Shaping a minibinder for a PadR family regulator

A phenylalanine in a loop, set between a pair of lysines and a proline, is the most distinctive residue of this site on a PadR family transcriptional regulator from Chloroflexota. A nearby stretch carrying arginine, tyrosine, leucine and aspartate completes the site, which an 83-residue minibinder meets with its second and third helices. All structures and binding effects here are computed by evaluating modelled interfaces, and none is measured.

Target sequence: MKLSDTQQHVLLALVRGATLKAHRYLDGAKSYKLHLLDGAVETISSSTMDALKDKGLIDSNKKFPAATYLLTEQGRKVAESLDSGPIRPLSAKNYG

Starting binder: SGEVERLLDYLEEMLEEAAKEVAESEEYRRELQNFINFLEEMYEYYEKVKREGKEELIKKILEVLKEMREHFEDFLKDFRRSQ

Predicted starting complex, target first:
Amino acid sequence: MKLSDTQQHVLLALVRGATLKAHRYLDGAKSYKLHLLDGAVETISSSTMDALKDKGLIDSNKKFPAATYLLTEQGRKVAESLDSGPIRPLSAKNYG
Amino acid sequence: SGEVERLLDYLEEMLEEAAKEVAESEEYRRELQNFINFLEEMYEYYEKVKREGKEELIKKILEVLKEMREHFEDFLKDFRRSQ
Repeated sequence: MKLSDTQQHVLLALVRGATLKAHRYLDGAKSYKLHLLDGAVETISSSTMDALKDKGLIDSNKKFPAATYLLTEQGRKVAESLDSGPIRPLSAKNYG
Repeated sequence: SGEVERLLDYLEEMLEEAAKEVAESEEYRRELQNFINFLEEMYEYYEKVKREGKEELIKKILEVLKEMREHFEDFLKDFRRSQ
């Protein structure tokens, strides 16, 4: 499976305990925010979200207008394989 | 648009009915309140957008309301299964 650097970043953050939140606004806009354990908040593009969803790696808890996105079973396996790489994995930098 | 107004009316009626069904469940009542608050804001926003003649925003509002309907119907199904 081919993953962009940004897609890998989001999966790694999630497996390490980050929270990925989505919000639908009255004017039709959607926002996606990745809340890292150190308190940093990163904006994730809709194209990154769509790619991760299309690959079956994340899914919504179906809440409205605010939802949390979670790793699927496949997403967790992929994220764990990435997390088992070099002893100093990349952290918390915005990959937008 | 008549479709937006019909969907707003539908959601209002369904949310009022759901409020009676979930009255004894704090968790479901709290989640229903999120739908209610959003619909109330949407009524005001839609009236503004309609008054200003912003047709592209009316199309966006319709998309949002269809999504809201899907989530609400899933919420109600989930509640009824939990009983």

Each candidate makes one or more replacements in the incumbent, the best binder so far, and is compared with it. Replacements are always in the binder, and target residues are identified as such.

1. What does F35→Y/F38→Q/M42→F/Y45→F do along helix 2? It is predicted to weaken binding greatly. In the incumbent, F35 rests on target F64, F38 lies against target Y25, L26, F64 and P65, M42 meets target L26, and Y45 covers target L26 and D27. The candidate cannot be placed reliably on the target. Putting polar glutamine at the centre of this largely nonpolar patch is a plausible cause, though the four effects cannot be separated.

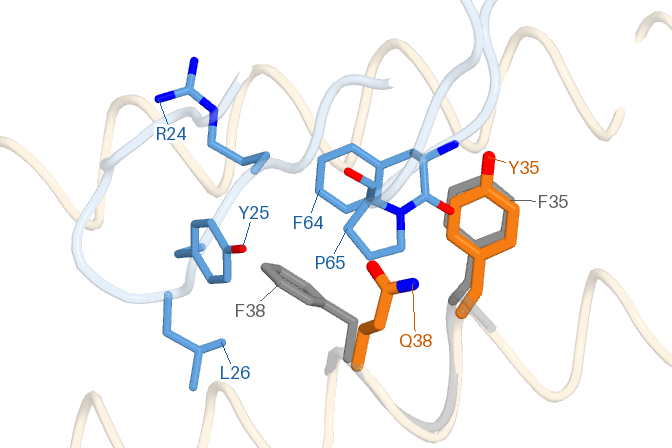
F38→Q and F35→Y are overlaid on the incumbent's pose near target Y25, L26, F64 and P65, with old side chains gray, new ones orange and target residues blue. Dashes in these pictures mark polar contacts in a single prediction; the text goes by what most predictions agree on, which may be fewer bonds.

2. How does E31→N/N34→R/M68→R/H71→A fare across both helices? The set is expected to hurt badly, and no dependable pose emerges. Asparagine cannot keep the salt bridge from E31 to target K63, and alanine has little reach toward target K62 and F64, where H71 sits. N34 only grazes target F64 and P65, while M68 leans on that same phenylalanine. Arginines at those two positions may be unwelcome so near the target's lysines, but no single replacement can be blamed.

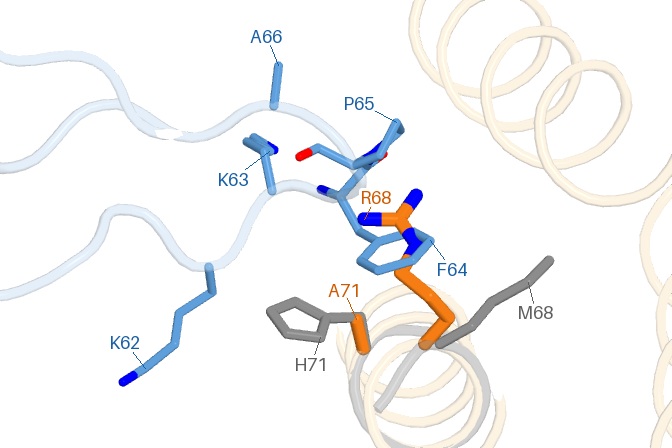
H71→A and M68→R are superimposed on the incumbent's pose beside target K62, K63, F64 and P65.

3. What follows from E67→K alone, in helix 3? Predicted binding is sharply reduced. E67 forms a salt bridge with target R24 and also lies against target F64. Lysine keeps a long side chain but reverses the charge, so an attraction to the arginine presumably becomes a repulsion. The modelled complex loses its defined arrangement.

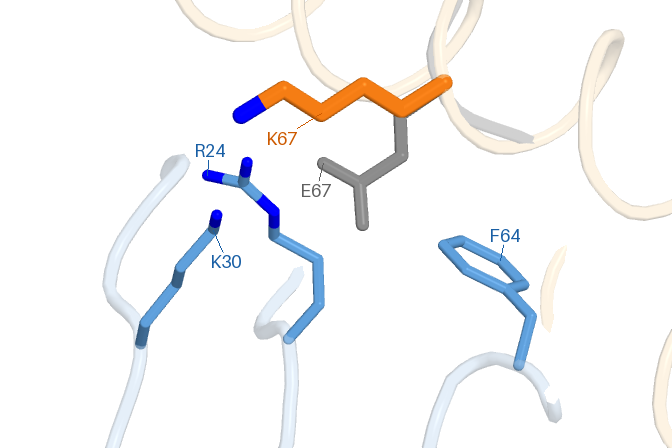
E67→K is drawn on the incumbent's pose with target R24, K30 and F64.

4. What is the effect of F35→L/K60→G, one replacement in each helix? The pair is predicted to be highly damaging and leaves the binder's position uncertain. Leucine changes the shape of the side chain resting on target F64, while glycine removes a lysine that just brushes target D27 and G28. Those contacts say little about so large a loss. Glycine's flexibility may destabilize helix 3, although it is not tested separately.

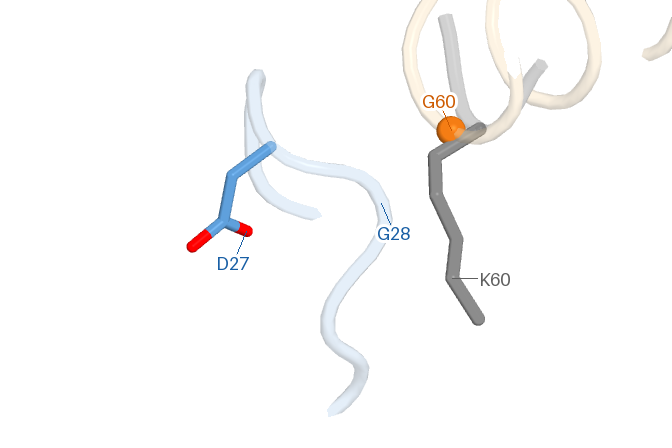
K60→G is shown beside target D27 and G28.

5. How does H71→R in helix 3 compare? It is predicted to weaken binding severely, with no trustworthy placement on the target. H71 fits against target K62 and F64. Arginine is longer and reliably positive, which probably suits neither the available space nor a loop that already carries two lysines.

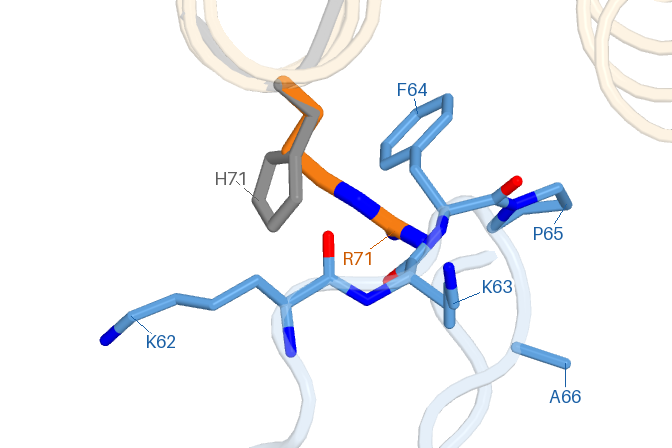
H71→R is laid over the incumbent's pose near target K62, K63 and F64.

6. What happens with two aromatic replacements in helix 3, I61→W/V64→Y? Predicted binding falls steeply. In the incumbent, I61 has only a glancing contact with target L26, and the binder's V64 sits against target R24. Larger rings could in principle cover more surface, but no convincing complex forms. One or both may crowd the target or the binder's own helices.

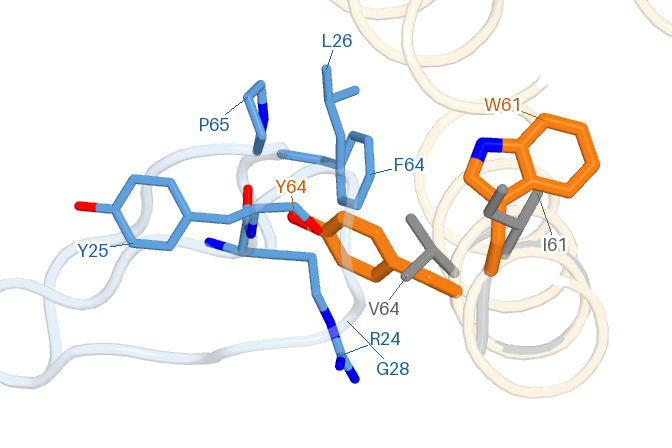
V64→Y and I61→W are overlaid on the incumbent's pose near target R24, Y25 and L26.

7. And K60→M/I61→R, at adjacent positions in helix 3? These are expected to hurt a great deal, and the pose becomes unreliable. Both original residues are marginal to the interface, K60 by target D27 and G28, and I61 by target L26. Such light contacts do not explain the result. Moving the positive charge onto a formerly hydrophobic position might disturb the binder's own packing.

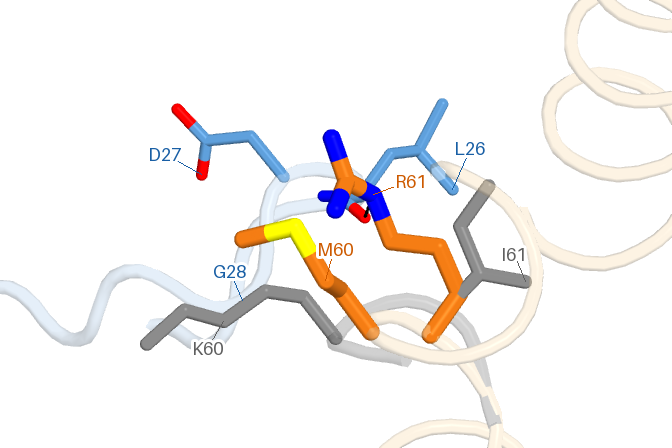
I61→R and K60→M appear with target L26, D27 and G28.

8. What does the conservative replacement E67→Q do? It is predicted to be very damaging. Glutamine nearly matches glutamate in size and can still make hydrogen bonds, but it cannot form the salt bridge with target R24. With no secure pose for this candidate either, the inference is that the negative charge itself matters, and merely avoiding a positive one is not enough.

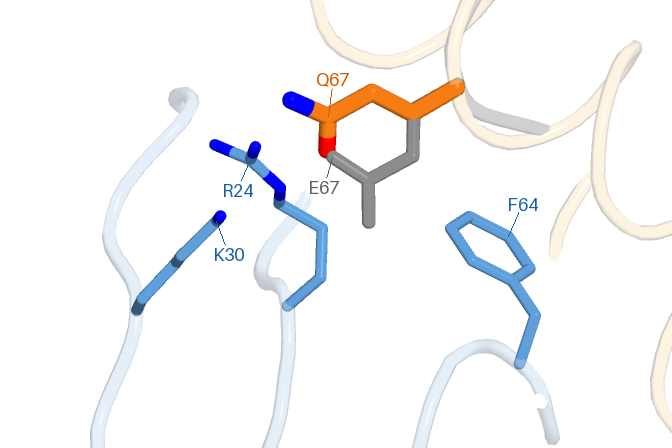
E67→Q is superimposed on the incumbent's pose with target R24, K30 and F64.

9. How does the binder respond to F38→P in the middle of helix 2? Predicted binding is greatly reduced, and the binder has no settled position. F38 spans both parts of the site, from target Y25 and L26 to target F64 and P65. Proline removes that broad ring and also lacks the backbone hydrogen a helix needs, so lost packing and a distorted helix are both likely contributors.

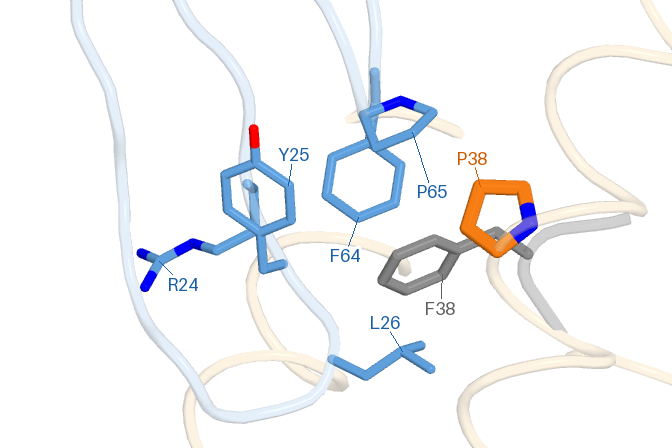
F38→P is drawn on the incumbent's pose among target Y25, L26, F64 and P65.

10. What comes of E67→Y? This replacement is predicted to weaken binding drastically. A tyrosine ring could conceivably stack against target R24 or F64, the two partners of E67, but no credible pose supports that. As with lysine and glutamine, the simplest reading is that the arginine has lost its acidic partner.

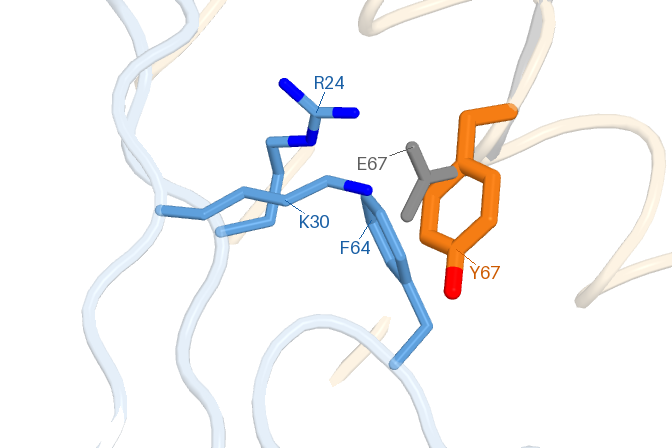
E67→Y is laid over the incumbent's pose beside target R24, K30 and F64.

11. Where does F38→L/E67→P leave the design? The combination is expected to hurt severely, yielding no well-defined complex. Leucine stays hydrophobic but offers less surface than phenylalanine to target Y25, L26, F64 and P65. Proline removes the salt bridge to target R24 and may kink helix 3. Since other replacements of E67 cause large losses alone, this candidate cannot show whether leucine would serve at position 38.

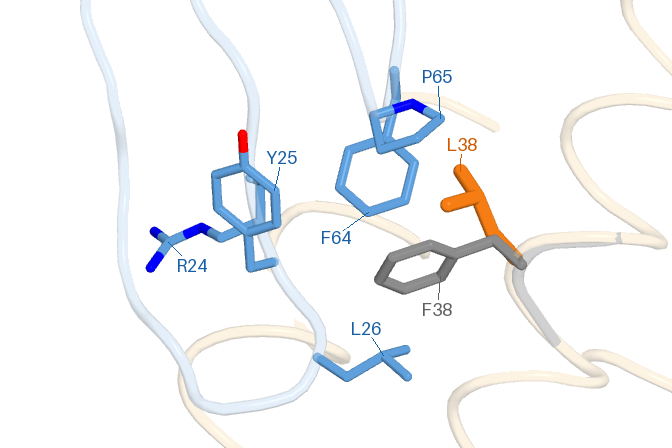
F38→L is overlaid on the incumbent's pose near target Y25, L26, F64 and P65.

12. What is the result of Y45→F/E67→N? Predicted binding drops far below the incumbent's, and the placement is again doubtful. Phenylalanine keeps the ring that Y45 lays on target L26 and D27, giving up only the hydroxyl. Asparagine is shorter than glutamate and offers target R24 no charge. That could account for the whole loss, so the hydroxyl's value stays unknown.

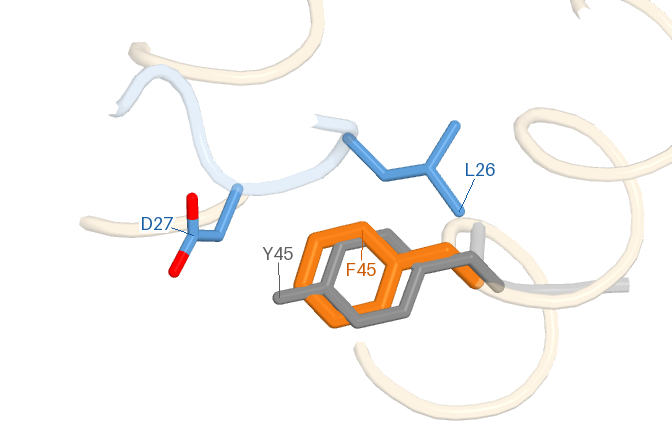
Y45→F is superimposed on the incumbent's pose with target L26 and D27.

13. What does F35→E/F72→L do, with one replacement in each helix? It is expected to help, and this candidate becomes the incumbent. E35 only skims target F64, where F35 packed, and position 72 makes no lasting target contact as either residue. Meanwhile, E67 now lies against target R24 as well as forming its salt bridge. An added acid may suit this lysine- and arginine-bearing site, or leucine may let the helices settle differently; the two effects are not isolated.

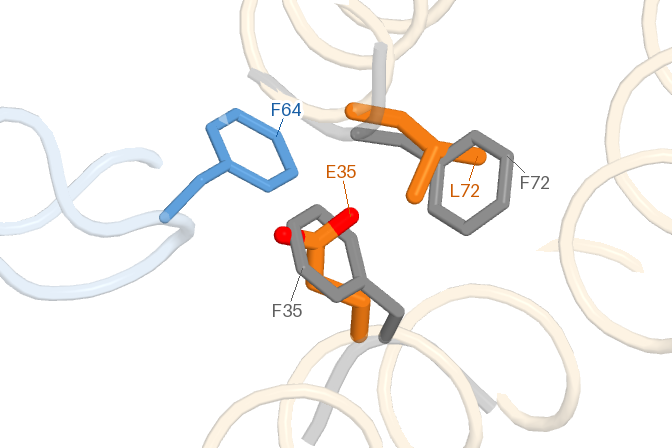
F35→E and F72→L are shown with target F64.

14. Starting from this incumbent, how does E35→R/E67→L fare? It is predicted to be severely damaging, with no reliable pose. Leucine could offer nonpolar contact to target R24 and F64, but it cannot keep the salt bridge. Arginine reverses the charge at position 35, on the fringe of target F64. Removing two acids and adding a base probably suits this positive site poorly, though losing E67 may be enough. Both glutamates stay.

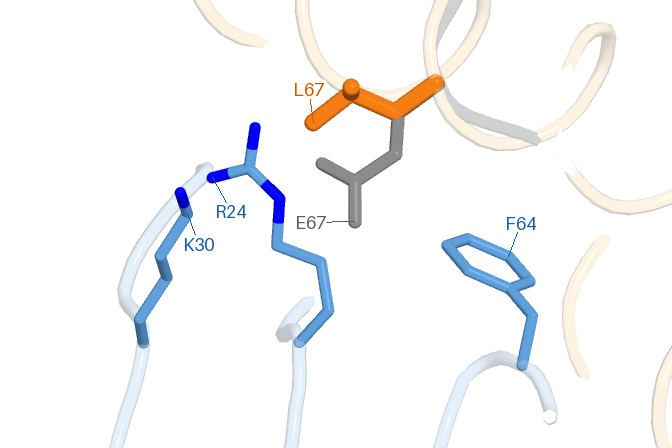
E67→L is drawn on the incumbent's pose near target R24, K30 and F64.

15. What about E31→D alone, in helix 2? The replacement is predicted to be advantageous and is carried forward. In the incumbent, E31 touches target K63 but no longer makes the salt bridge seen in the starting design. D31 both touches that lysine and pairs with its charge. Aspartate is one carbon shorter and less flexible, which apparently holds the carboxylate in a better position.

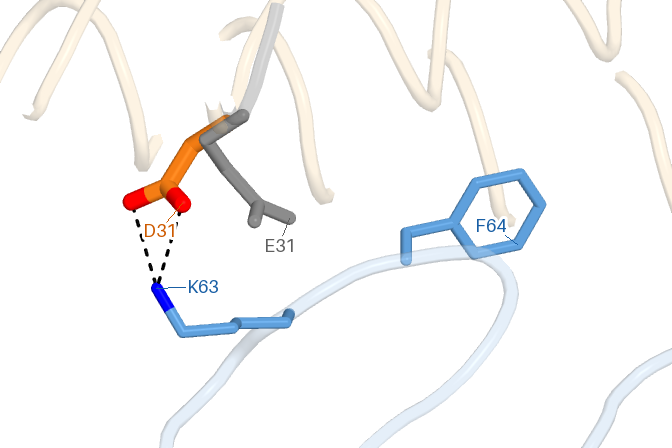
E31→D appears beside target K63 and F64.

16. How does D31→A/M42→R/E63→D/M68→Y compare? The set is predicted to weaken binding greatly, and the complex is no longer well determined. Alanine gives up the salt bridge to target K63, arginine puts a charge where M42 meets target L26, and tyrosine adds bulk where M68 meets target F64. The binder's E63, shortened here, has only a faint contact with target R24. Any of the first three could explain the loss, and none of the four is kept.

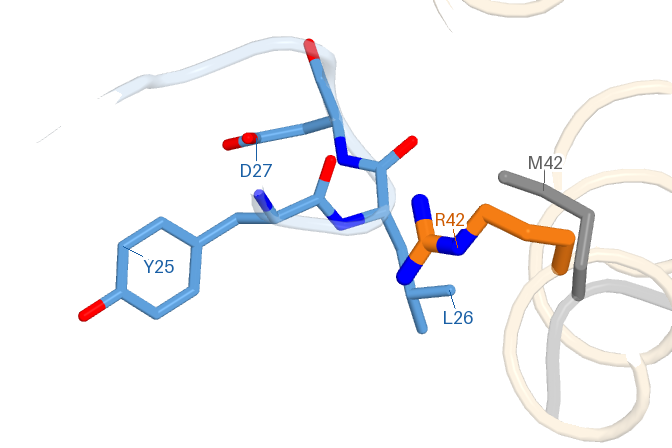
M42→R is laid over the incumbent's pose with target Y25, L26 and D27.

17. What follows from G2→S/N34→V/E41→K/H71→L? Predicted binding is improved, making this the new incumbent. Position 2, in a loop, stays clear of the target, V34 grazes target F64 and P65 as N34 did, and K41 takes over the contact of E41 with target L26. L71 still lies against target K62 and F64, but loses the histidine's contact with target K63 and its hydrogen bond to the backbone of target K62. E67 also loses its extra packing on target R24. The contacts therefore do not explain the gain. A neutral, helix-friendly leucine may suit the phenylalanine, but the credit belongs to the set.

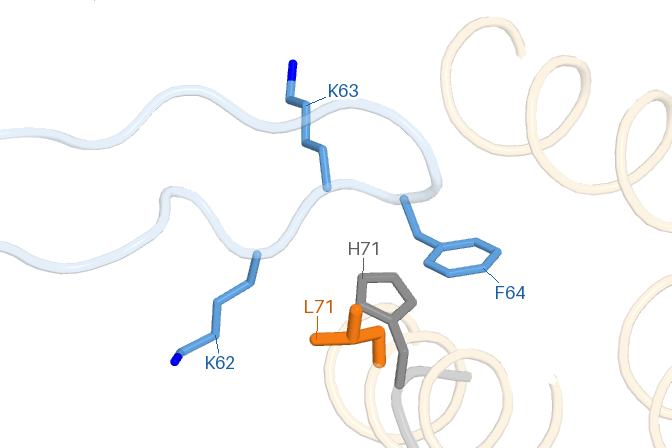
H71→L is shown against target K62, K63 and F64.

18. What does F38→H/M42→E do in helix 2? It is expected to hurt substantially, and the candidate finds no dependable pose. Histidine puts a smaller, more polar ring where F38 meets target Y25, L26, F64 and P65. Glutamate brings a charge to the contact between M42 and target L26. This patch seems to prefer nonpolar partners, though the two replacements cannot be judged separately. The incumbent stands.

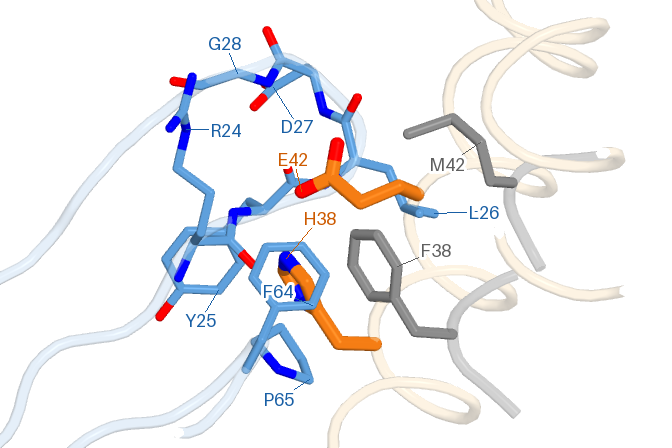
F38→H and M42→E are overlaid on the incumbent's pose near target Y25, L26, F64 and P65.

The best design overall is candidate 17, which carries G2→S/E31→D/N34→V/F35→E/E41→K/H71→L/F72→L relative to the start. Its predicted binding is much stronger than the starting binder's, and its interface is modelled with confidence.

Final binder: SSEVERLLDYLEEMLEEAAKEVAESEEYRRDLQVEINFLEKMYEYYEKVKREGKEELIKKILEVLKEMRELLEDFLKDFRRSQ

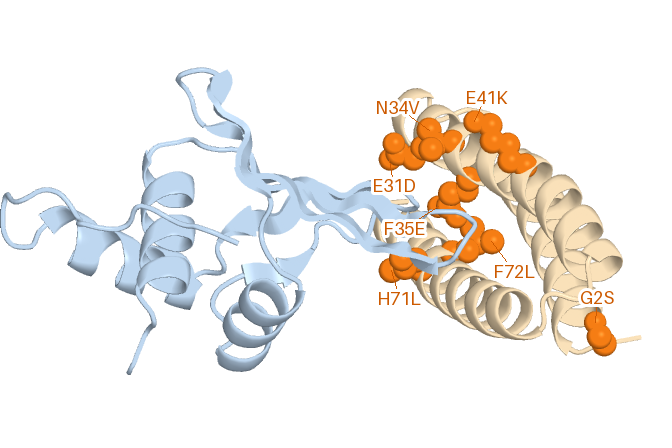
The final complex shows the target in pale blue and the binder in pale orange, with side chains that differ from the start as orange spheres.

For this target, the predictions favor a nonpolar centre flanked by two acids. The clearest preference is for glutamate at binder position 67, paired with target R24, since every alternative tried comes with a large predicted loss. At position 31, aspartate is favored over glutamate as the partner of target K63.

Between those acids, the binder's F38 spans target Y25, L26, F64 and P65. M42 and Y45 cover target L26, the binder's V64 meets target R24, and M68 and L71 lie against target F64. The predictions favor keeping these side chains hydrophobic and near their present size, although most of that evidence comes from combined replacements. The edges allow charge: in the final model, E35 rests on target F64 and K41 on target L26.

The predictions argue against removing the acid at 67, putting arginine at 71 or putting proline at 38. Less directly, they discourage polar or charged residues at 38 and 42, bulkier side chains at 61, 64 and 68, and glycine within helix 3.